# Mutating a minibinder against archease

The target is archease from Myxococcia: MSGRGHRPLEHTADLAVELWAPDEASLLVEGARALVELLTDGAELHGSAERPVELEALDPEDRLVRWLGEVLFLASTEGFLVTDAALELAGSSLRGTMRGEPGATARLRSEIKAVTYHDLQLTRGPEGYRARVVFDV

The starting minibinder is: RSYRRIDRYRSIDGEPVVAVILDNRQSARIKGNTITVSIDGRLTTFEDFDLDDFEDEDELLDYVEDLIEEIKSR

This is the structural model for those sequences.
Amino acid sequence: MSGRGHRPLEHTADLAVELWAPDEASLLVEGARALVELLTDGAELHGSAERPVELEALDPEDRLVRWLGEVLFLASTEGFLVTDAALELAGSSLRGTMRGEPGATARLRSEIKAVTYHDLQLTRGPEGYRARVVFDV
Amino acid sequence: RSYRRIDRYRSIDGEPVVAVILDNRQSARIKGNTITVSIDGRLTTFEDFDLDDFEDEDELLDYVEDLIEEIKSR
Repeated sequence: MSGRGHRPLEHTADLAVELWAPDEASLLVEGARALVELLTDGAELHGSAERPVELEALDPEDRLVRWLGEVLFLASTEGFLVTDAALELAGSSLRGTMRGEPGATARLRSEIKAVTYHDLQLTRGPEGYRARVVFDV
Repeated sequence: RSYRRIDRYRSIDGEPVVAVILDNRQSARIKGNTITVSIDGRLTTFEDFDLDDFEDEDELLDYVEDLIEEIKSR
């Protein structure tokens, strides 16, 4: 039984997702999957390529938004659609490897302008992390 | 390309945070009496910042834009 997932938030004026996972790195991966699912309307993707990733962030909430911002940037500018990632979180840094489908511009169905901090929520409970992220469309 | 916005959230430790966004690569976070500027992933933190010195959001946005330009000019 998976302790991770994502779903779109209904009955809101904004495009948003809810995320949950047992740890922070898994939450980041679920966020990338949720974002790419929105961008492609759930297209089946083939994660045949890998790319390094490295970023710094002020706090875990900032890390989530900056991570998703990088995912969005690669999708919109290069058509690299993230399908998975192996991430190491240490202090303020995130490092790792992204897996995704390269050159996949033809799979994009929706435009998202930005990943925002608006009403950003990140909580930790007995079953792990949960987050809410709002997108600007 | 670039857009200007101010977002507000509460950190996991309960502290209110004001995020000032100029674009995907340039932003600032105001938390307590500090402002942390991000330019292409590099963080610079300044102390003794007082959000109450600003009358409205446009004034804050202009300040952050100028601060980022100052940092970039060094």

All structures and binding changes described here are computational predictions, not measurements.

## Step 1: S2P

What does S2P do to the minibinder's binding?

Prediction: It leaves binding about unchanged. Binder position 2 lies in a loop at the start of the chain, where neither serine nor proline keeps a steady contact with the target. The starting design stays in place.

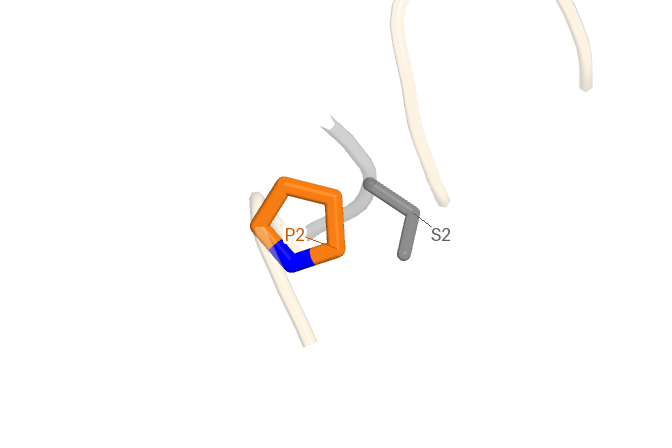
S2P, with no target residue near enough to draw; close-ups show the old side chain in gray, the new one in orange and target residues in blue. In every panel, a dashed line is a polar contact in that particular model; the text counts only contacts that most of the models share.

## Step 2: Y3W

Hypothetically, would Y3W make this binder worse or better at binding the target?

Prediction: Neither. The loop tyrosine has no consistent contact in this model, and tryptophan only grazes target K113. The larger ring seems to find little to rest against, and the mutation is not kept.

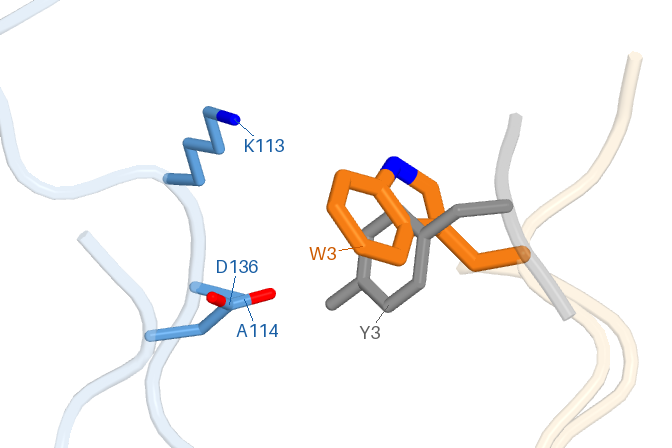
Y3W beside target K113, A114 and D136.

## Step 3: R29P

Should R29P be avoided?

Prediction: Yes, modelled binding drops sharply. On the binder's third strand, R29 packs against target L58 and Y117, hydrogen-bonds to Y117 and forms a salt bridge with D62. The variant cannot be placed on the target with confidence, so its contacts are unknown. Proline lacks both the charge and a backbone NH, and may distort the strand.

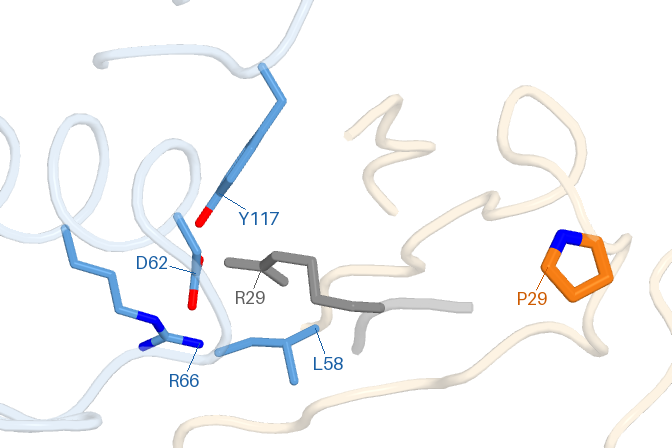
R29P laid onto the earlier design's pose, with target L58, D62, R66 and Y117.

## Step 4: G41N

If the G41N variant were built, would it outperform the best design so far?

Prediction: Most likely, yes. The loop glycine only brushes target E56. Asparagine hydrogen-bonds to the backbone of target E54, packs against L55 and makes a backbone-to-backbone hydrogen bond with E56. These bonds plausibly fasten the loop to the target's strand, outweighing losses such as the bond from binder R8 to target D119. G41N is carried forward.

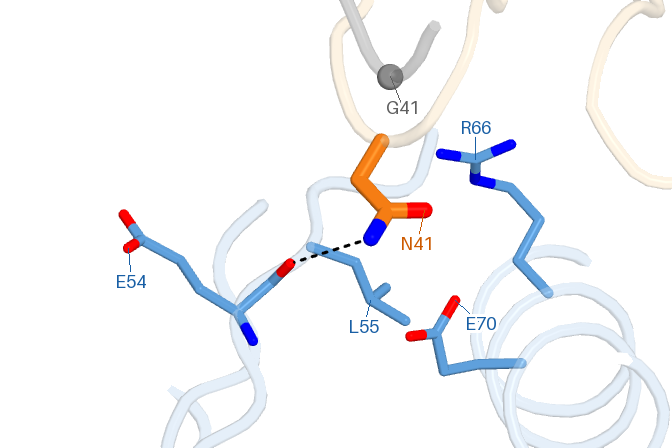
G41N with target E54, L55, R66 and E70.

## Step 5: S38Q

How does S38Q affect binding?

Prediction: It impairs binding. S38, on the binder's fourth strand, hydrogen-bonds to target R66, whereas glutamine merely lies against that arginine. Glutamine can accept hydrogen bonds too, but may be too long to make this one. Serine stays.

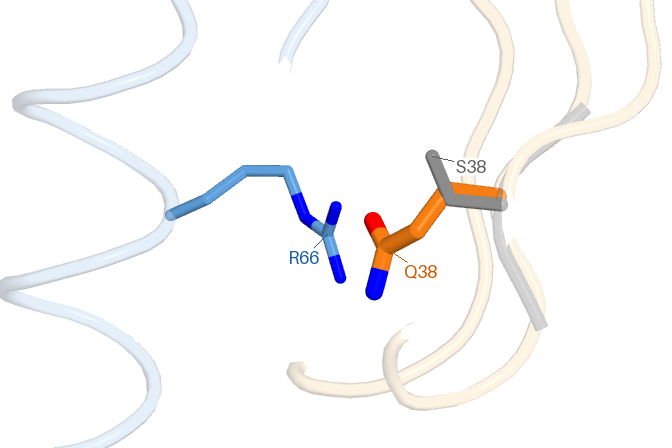
S38Q next to target R66.

## Step 6: Y3L

Would Y3L make the binder worse or better at binding?

Prediction: Better. In the model containing G41N, binder Y3 packs against target K113, A114 and D136 and hydrogen-bonds to D136. Leucine keeps only the K113 contact. Meanwhile, binder N24 gains a hydrogen bond to the backbone of target K113, and binder K31 a salt bridge with target D59. The local contacts do not explain the gain, so it may come from these shifts elsewhere. Y3L joins G41N.

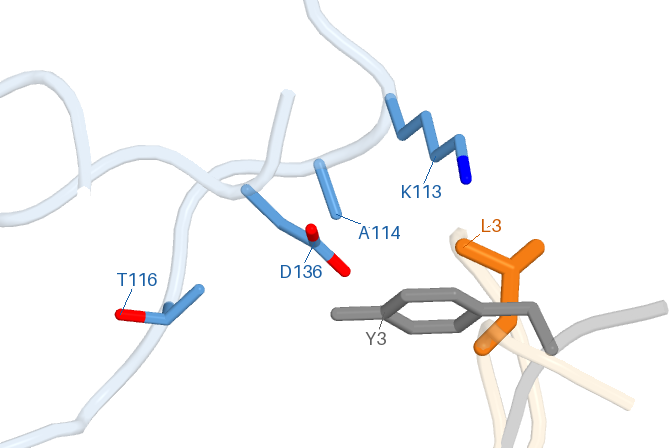
Y3L with target K113, A114, T116 and D136.

## Step 7: R29F

Is R29F a mutation to avoid?

Prediction: Yes, binding is expected to fall. Like the arginine, phenylalanine packs against target L58, D62 and Y117, and it removes a positive charge from the vicinity of target R66. However, it cannot form the salt bridge with D62. Both replacements at this position lack the charge, suggesting that the bridge is worth more than the nearby repulsion costs.

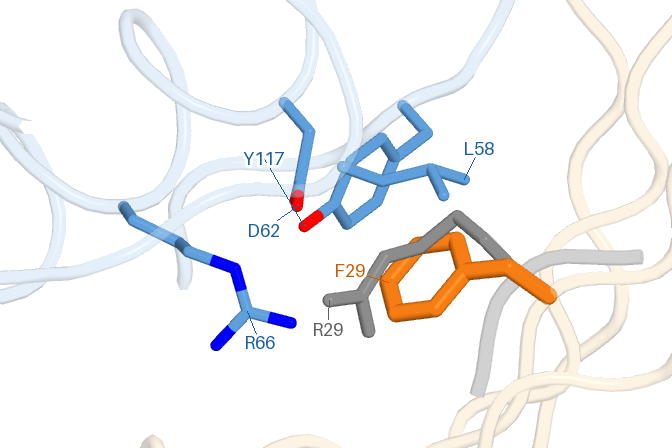
R29F among target L58, D62, R66 and Y117.

## Step 8: I12L

Assuming the I12L variant were built, would it beat the best design so far?

Prediction: Probably not; it would fall far short. Binder I12 sits in a loop and hydrogen-bonds through its backbone to target E61. Leucine keeps that bond and adds packing against target P60, E61, L122 and T123, so its own contacts do not account for the drop. Across the interface, binder D40 and N41 lose their bonds to target R66 and E54, respectively, which hints at a shifted fit.

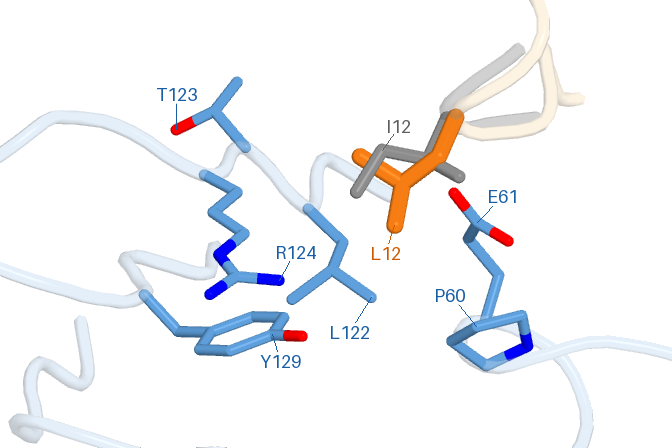
I12L near target P60, E61, L122 and T123.

## Step 9: S38Y

What does S38Y do to binding?

Prediction: It weakens binding. Tyrosine packs against target A57, D62 and R66 and hydrogen-bonds to D62 and the L58 backbone. Yet, like glutamine, it gives up serine's hydrogen bond to R66, and binder L43 loses touch with target A57. A small hydroxyl side chain appears to suit this spot better than a far-reaching one.

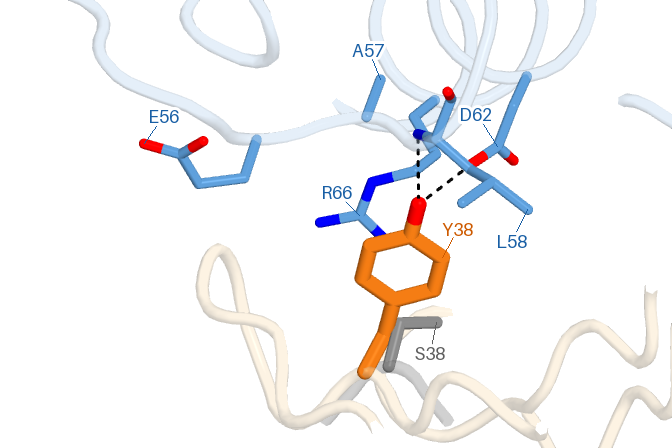
S38Y with target A57, L58, D62 and R66.

## Step 10: Y9V

Hypothetically, would Y9V leave the binder worse or better at binding?

Prediction: Much worse. From the binder's first strand, Y9 packs against target E61, Y117 and L120 and hydrogen-bonds to D59. Valine reaches only Y117. Although it suits strands in general, it is probably too small to cover the surface the ring spans. Tyrosine stays.

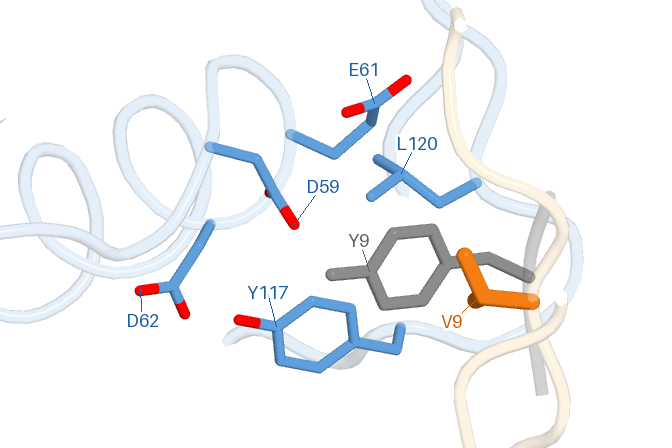
Y9V with target D59, E61, Y117 and L120.

## Step 11: S27L

Should S27L be avoided?

Prediction: Yes, modelled binding declines. S27, on the binder's third strand, makes only glancing contact with target Y117. Leucine packs against that ring, but binder R29 stops packing against target D62 and Y117, and binder S38 loses its bond to target R66. The added bulk may displace more useful neighbors.

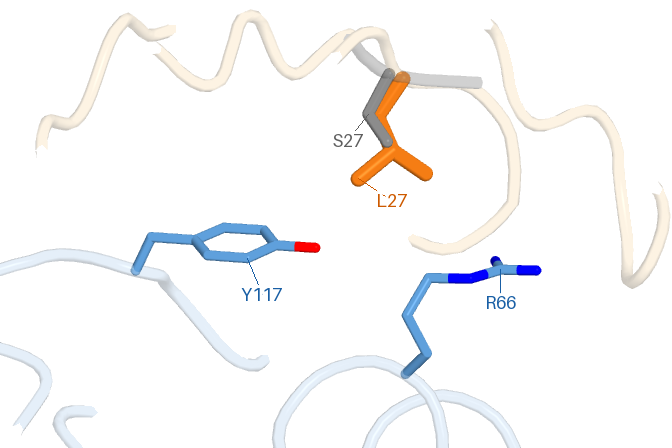
S27L beside target R66 and Y117.

## Step 12: S11V

Would an S11V variant bind better than the best design so far?

Prediction: Probably not; it would trail by a wide margin. S11, on the binder's first strand, lightly touches target D59 and E61, and valine packs against both. No lost contact explains the result. One possibility is that valine shields these carboxylates from water without offering a hydrogen bond in return.

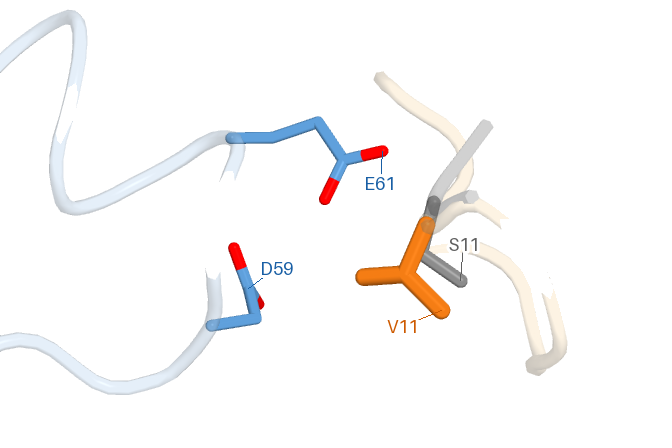
S11V next to target D59 and E61.

## Step 13: I12K

What effect does I12K have on binding?

Prediction: It impairs binding. Lysine might seem a natural partner for target E61, but it only skims P60 and E61, forms no salt bridge and loses isoleucine's backbone hydrogen bond. As with leucine, the bonds from binder D40 to target R66 and binder N41 to target E54 disappear. Isoleucine's branching close to the backbone may help set this loop's shape.

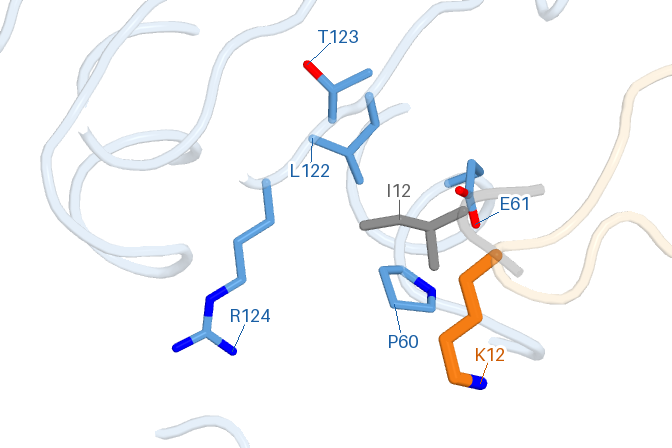
I12K near target P60, E61, L122 and T123.

## Step 14: L43I

Would L43I make binding worse or better?

Prediction: Better. On the binder's fifth strand, both residues pack against target E56 and A57, but isoleucine adds a hydrogen bond from its backbone to E56. Binder T36 also comes to rest on target L58, and binder I12 on target E61. Isoleucine favors extended strands, which may align the backbone for the new bond. L43I is kept alongside G41N/Y3L.

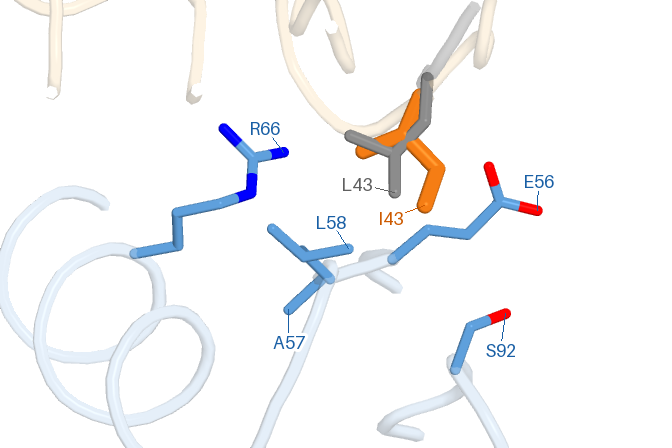
L43I with target E56, A57 and L58.

## Step 15: R25Y

Is R25Y best avoided?

Prediction: Yes, binding is expected to drop steeply. From a binder loop, R25 forms a salt bridge with E70 and packs against F73, both on a target helix. Tyrosine keeps the packing but loses the bridge, and neighboring binder N24 loses its bond to target K113. The charge pair is probably the main thing arginine contributes.

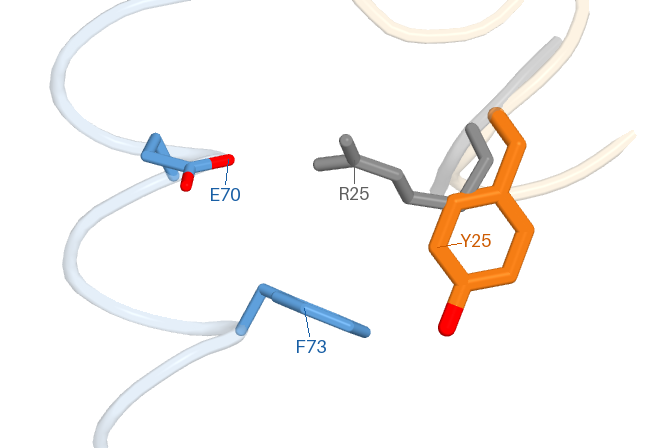
R25Y beside target E70 and F73.

## Step 16: R5L

If built, would the R5L variant surpass the best design so far?

Prediction: Probably not; they would be about even. R5, on the binder's first strand, forms a salt bridge with target D136, while leucine only brushes T116 and D136. Binder L3 picks up contact with target A114. Either that compensates or the bridge contributes little. Arginine stays.

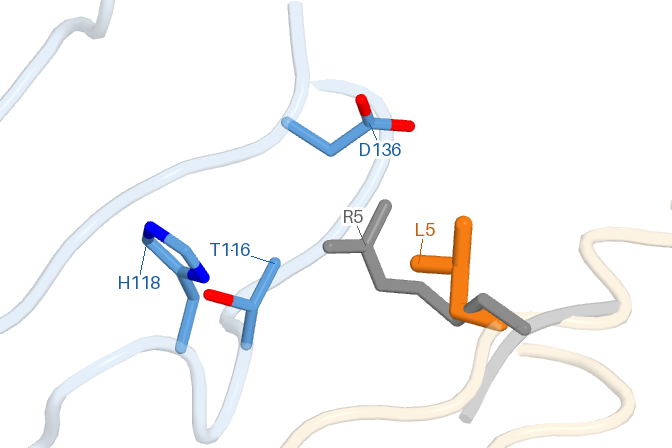
R5L with target T116, H118 and D136.

## Step 17: N41I

What does N41I do to binding?

Prediction: It weakens binding greatly. Isoleucine packs against target E54 and L55 and retains the backbone bond with E56, but its side chain cannot hydrogen-bond to the E54 backbone. Hydrophobic contact seems a poor substitute for the amide, and a branched residue may also strain a loop position that originally held glycine.

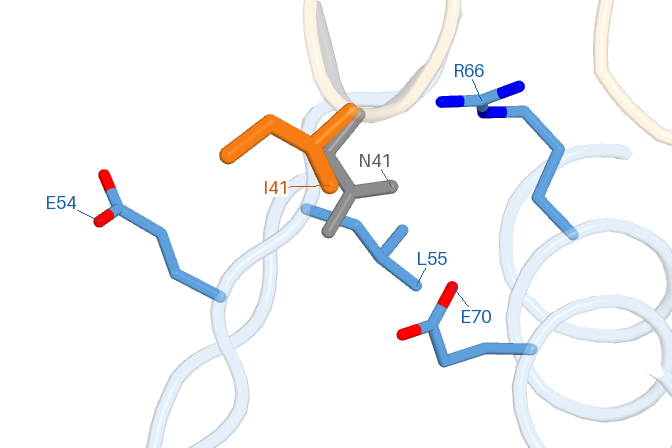
N41I with target E54, L55, R66 and E70.

## Step 18: N41D

Hypothetically, would N41D make the binder worse or better at binding?

Prediction: Far worse. Aspartate resembles asparagine in shape, yet it loses the bonds to target E54 and E56 and the packing on L55, keeping only a faint contact with E56. It has no side-chain hydrogen-bond donor, and the two glutamates may repel it. Glycine, isoleucine and aspartate all trail asparagine, which points to the neutral amide as the useful feature.

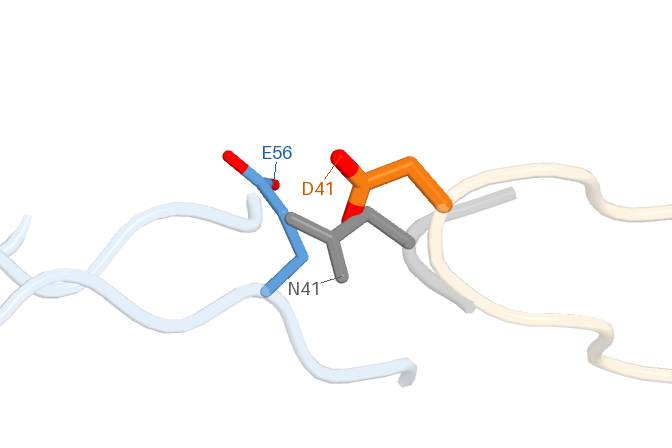
N41D near target E56, with the old binder laid onto the new pose.

## Step 19: S27D

Should S27D be avoided?

Prediction: Yes, modelled binding falls heavily. Where serine just grazes target Y117, aspartate forms a salt bridge with target R66. However, binder D40 loses its backbone bond to R66, and the bonds from binder N41 to target E54 and binder R8 to target D119 also go. As with leucine, a new contact at this position seems to unsettle established ones.

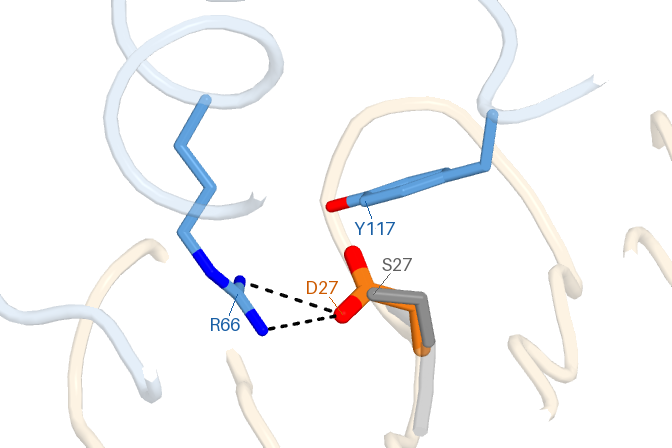
S27D beside target R66 and Y117.

## The final design

The best design overall carries Y3L/G41N/L43I. It is predicted to bind far better than the starting design, and its interface is modelled with confidence.

Its sequence is: RSLRRIDRYRSIDGEPVVAVILDNRQSARIKGNTITVSIDNRITTFEDFDLDDFEDEDELLDYVEDLIEEIKSR

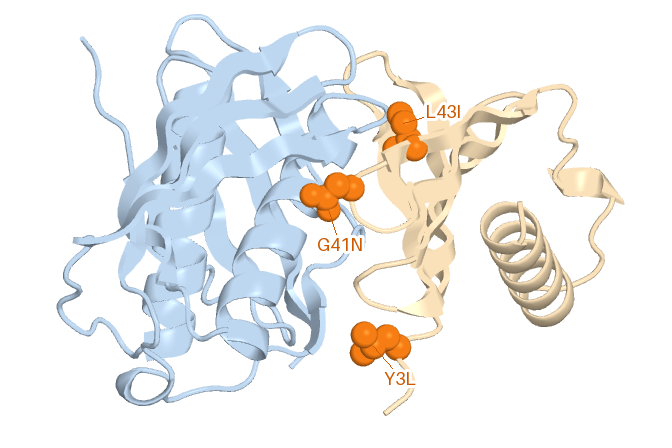
The final complex, with the target in pale blue, the binder in pale orange and the side chains changed by Y3L/G41N/L43I as orange spheres.

## What does this target want from a binder?

The predictions favor hydrogen bonds along target E54 to E56, supplied by asparagine at binder position 41 and the backbone of isoleucine at 43. They also favor packing around target Y117, where a large aromatic at binder position 9 reaches on to E61 and L120. Binder D7, A19 and I21 touch Y117 too, but are untested.

The preferred charges are arginines at binder positions 25 and 29, paired with target E70 and D62; the bridge from position 5 appears dispensable. The models prefer small serines at binder positions 11, 27 and 38, isoleucine at 12 and leucine at 3.

They disfavor proline at binder position 29, a hydrophobic or acidic side chain at 41, and extra bulk or charge that gains a local contact while disturbing the bonds around target R66.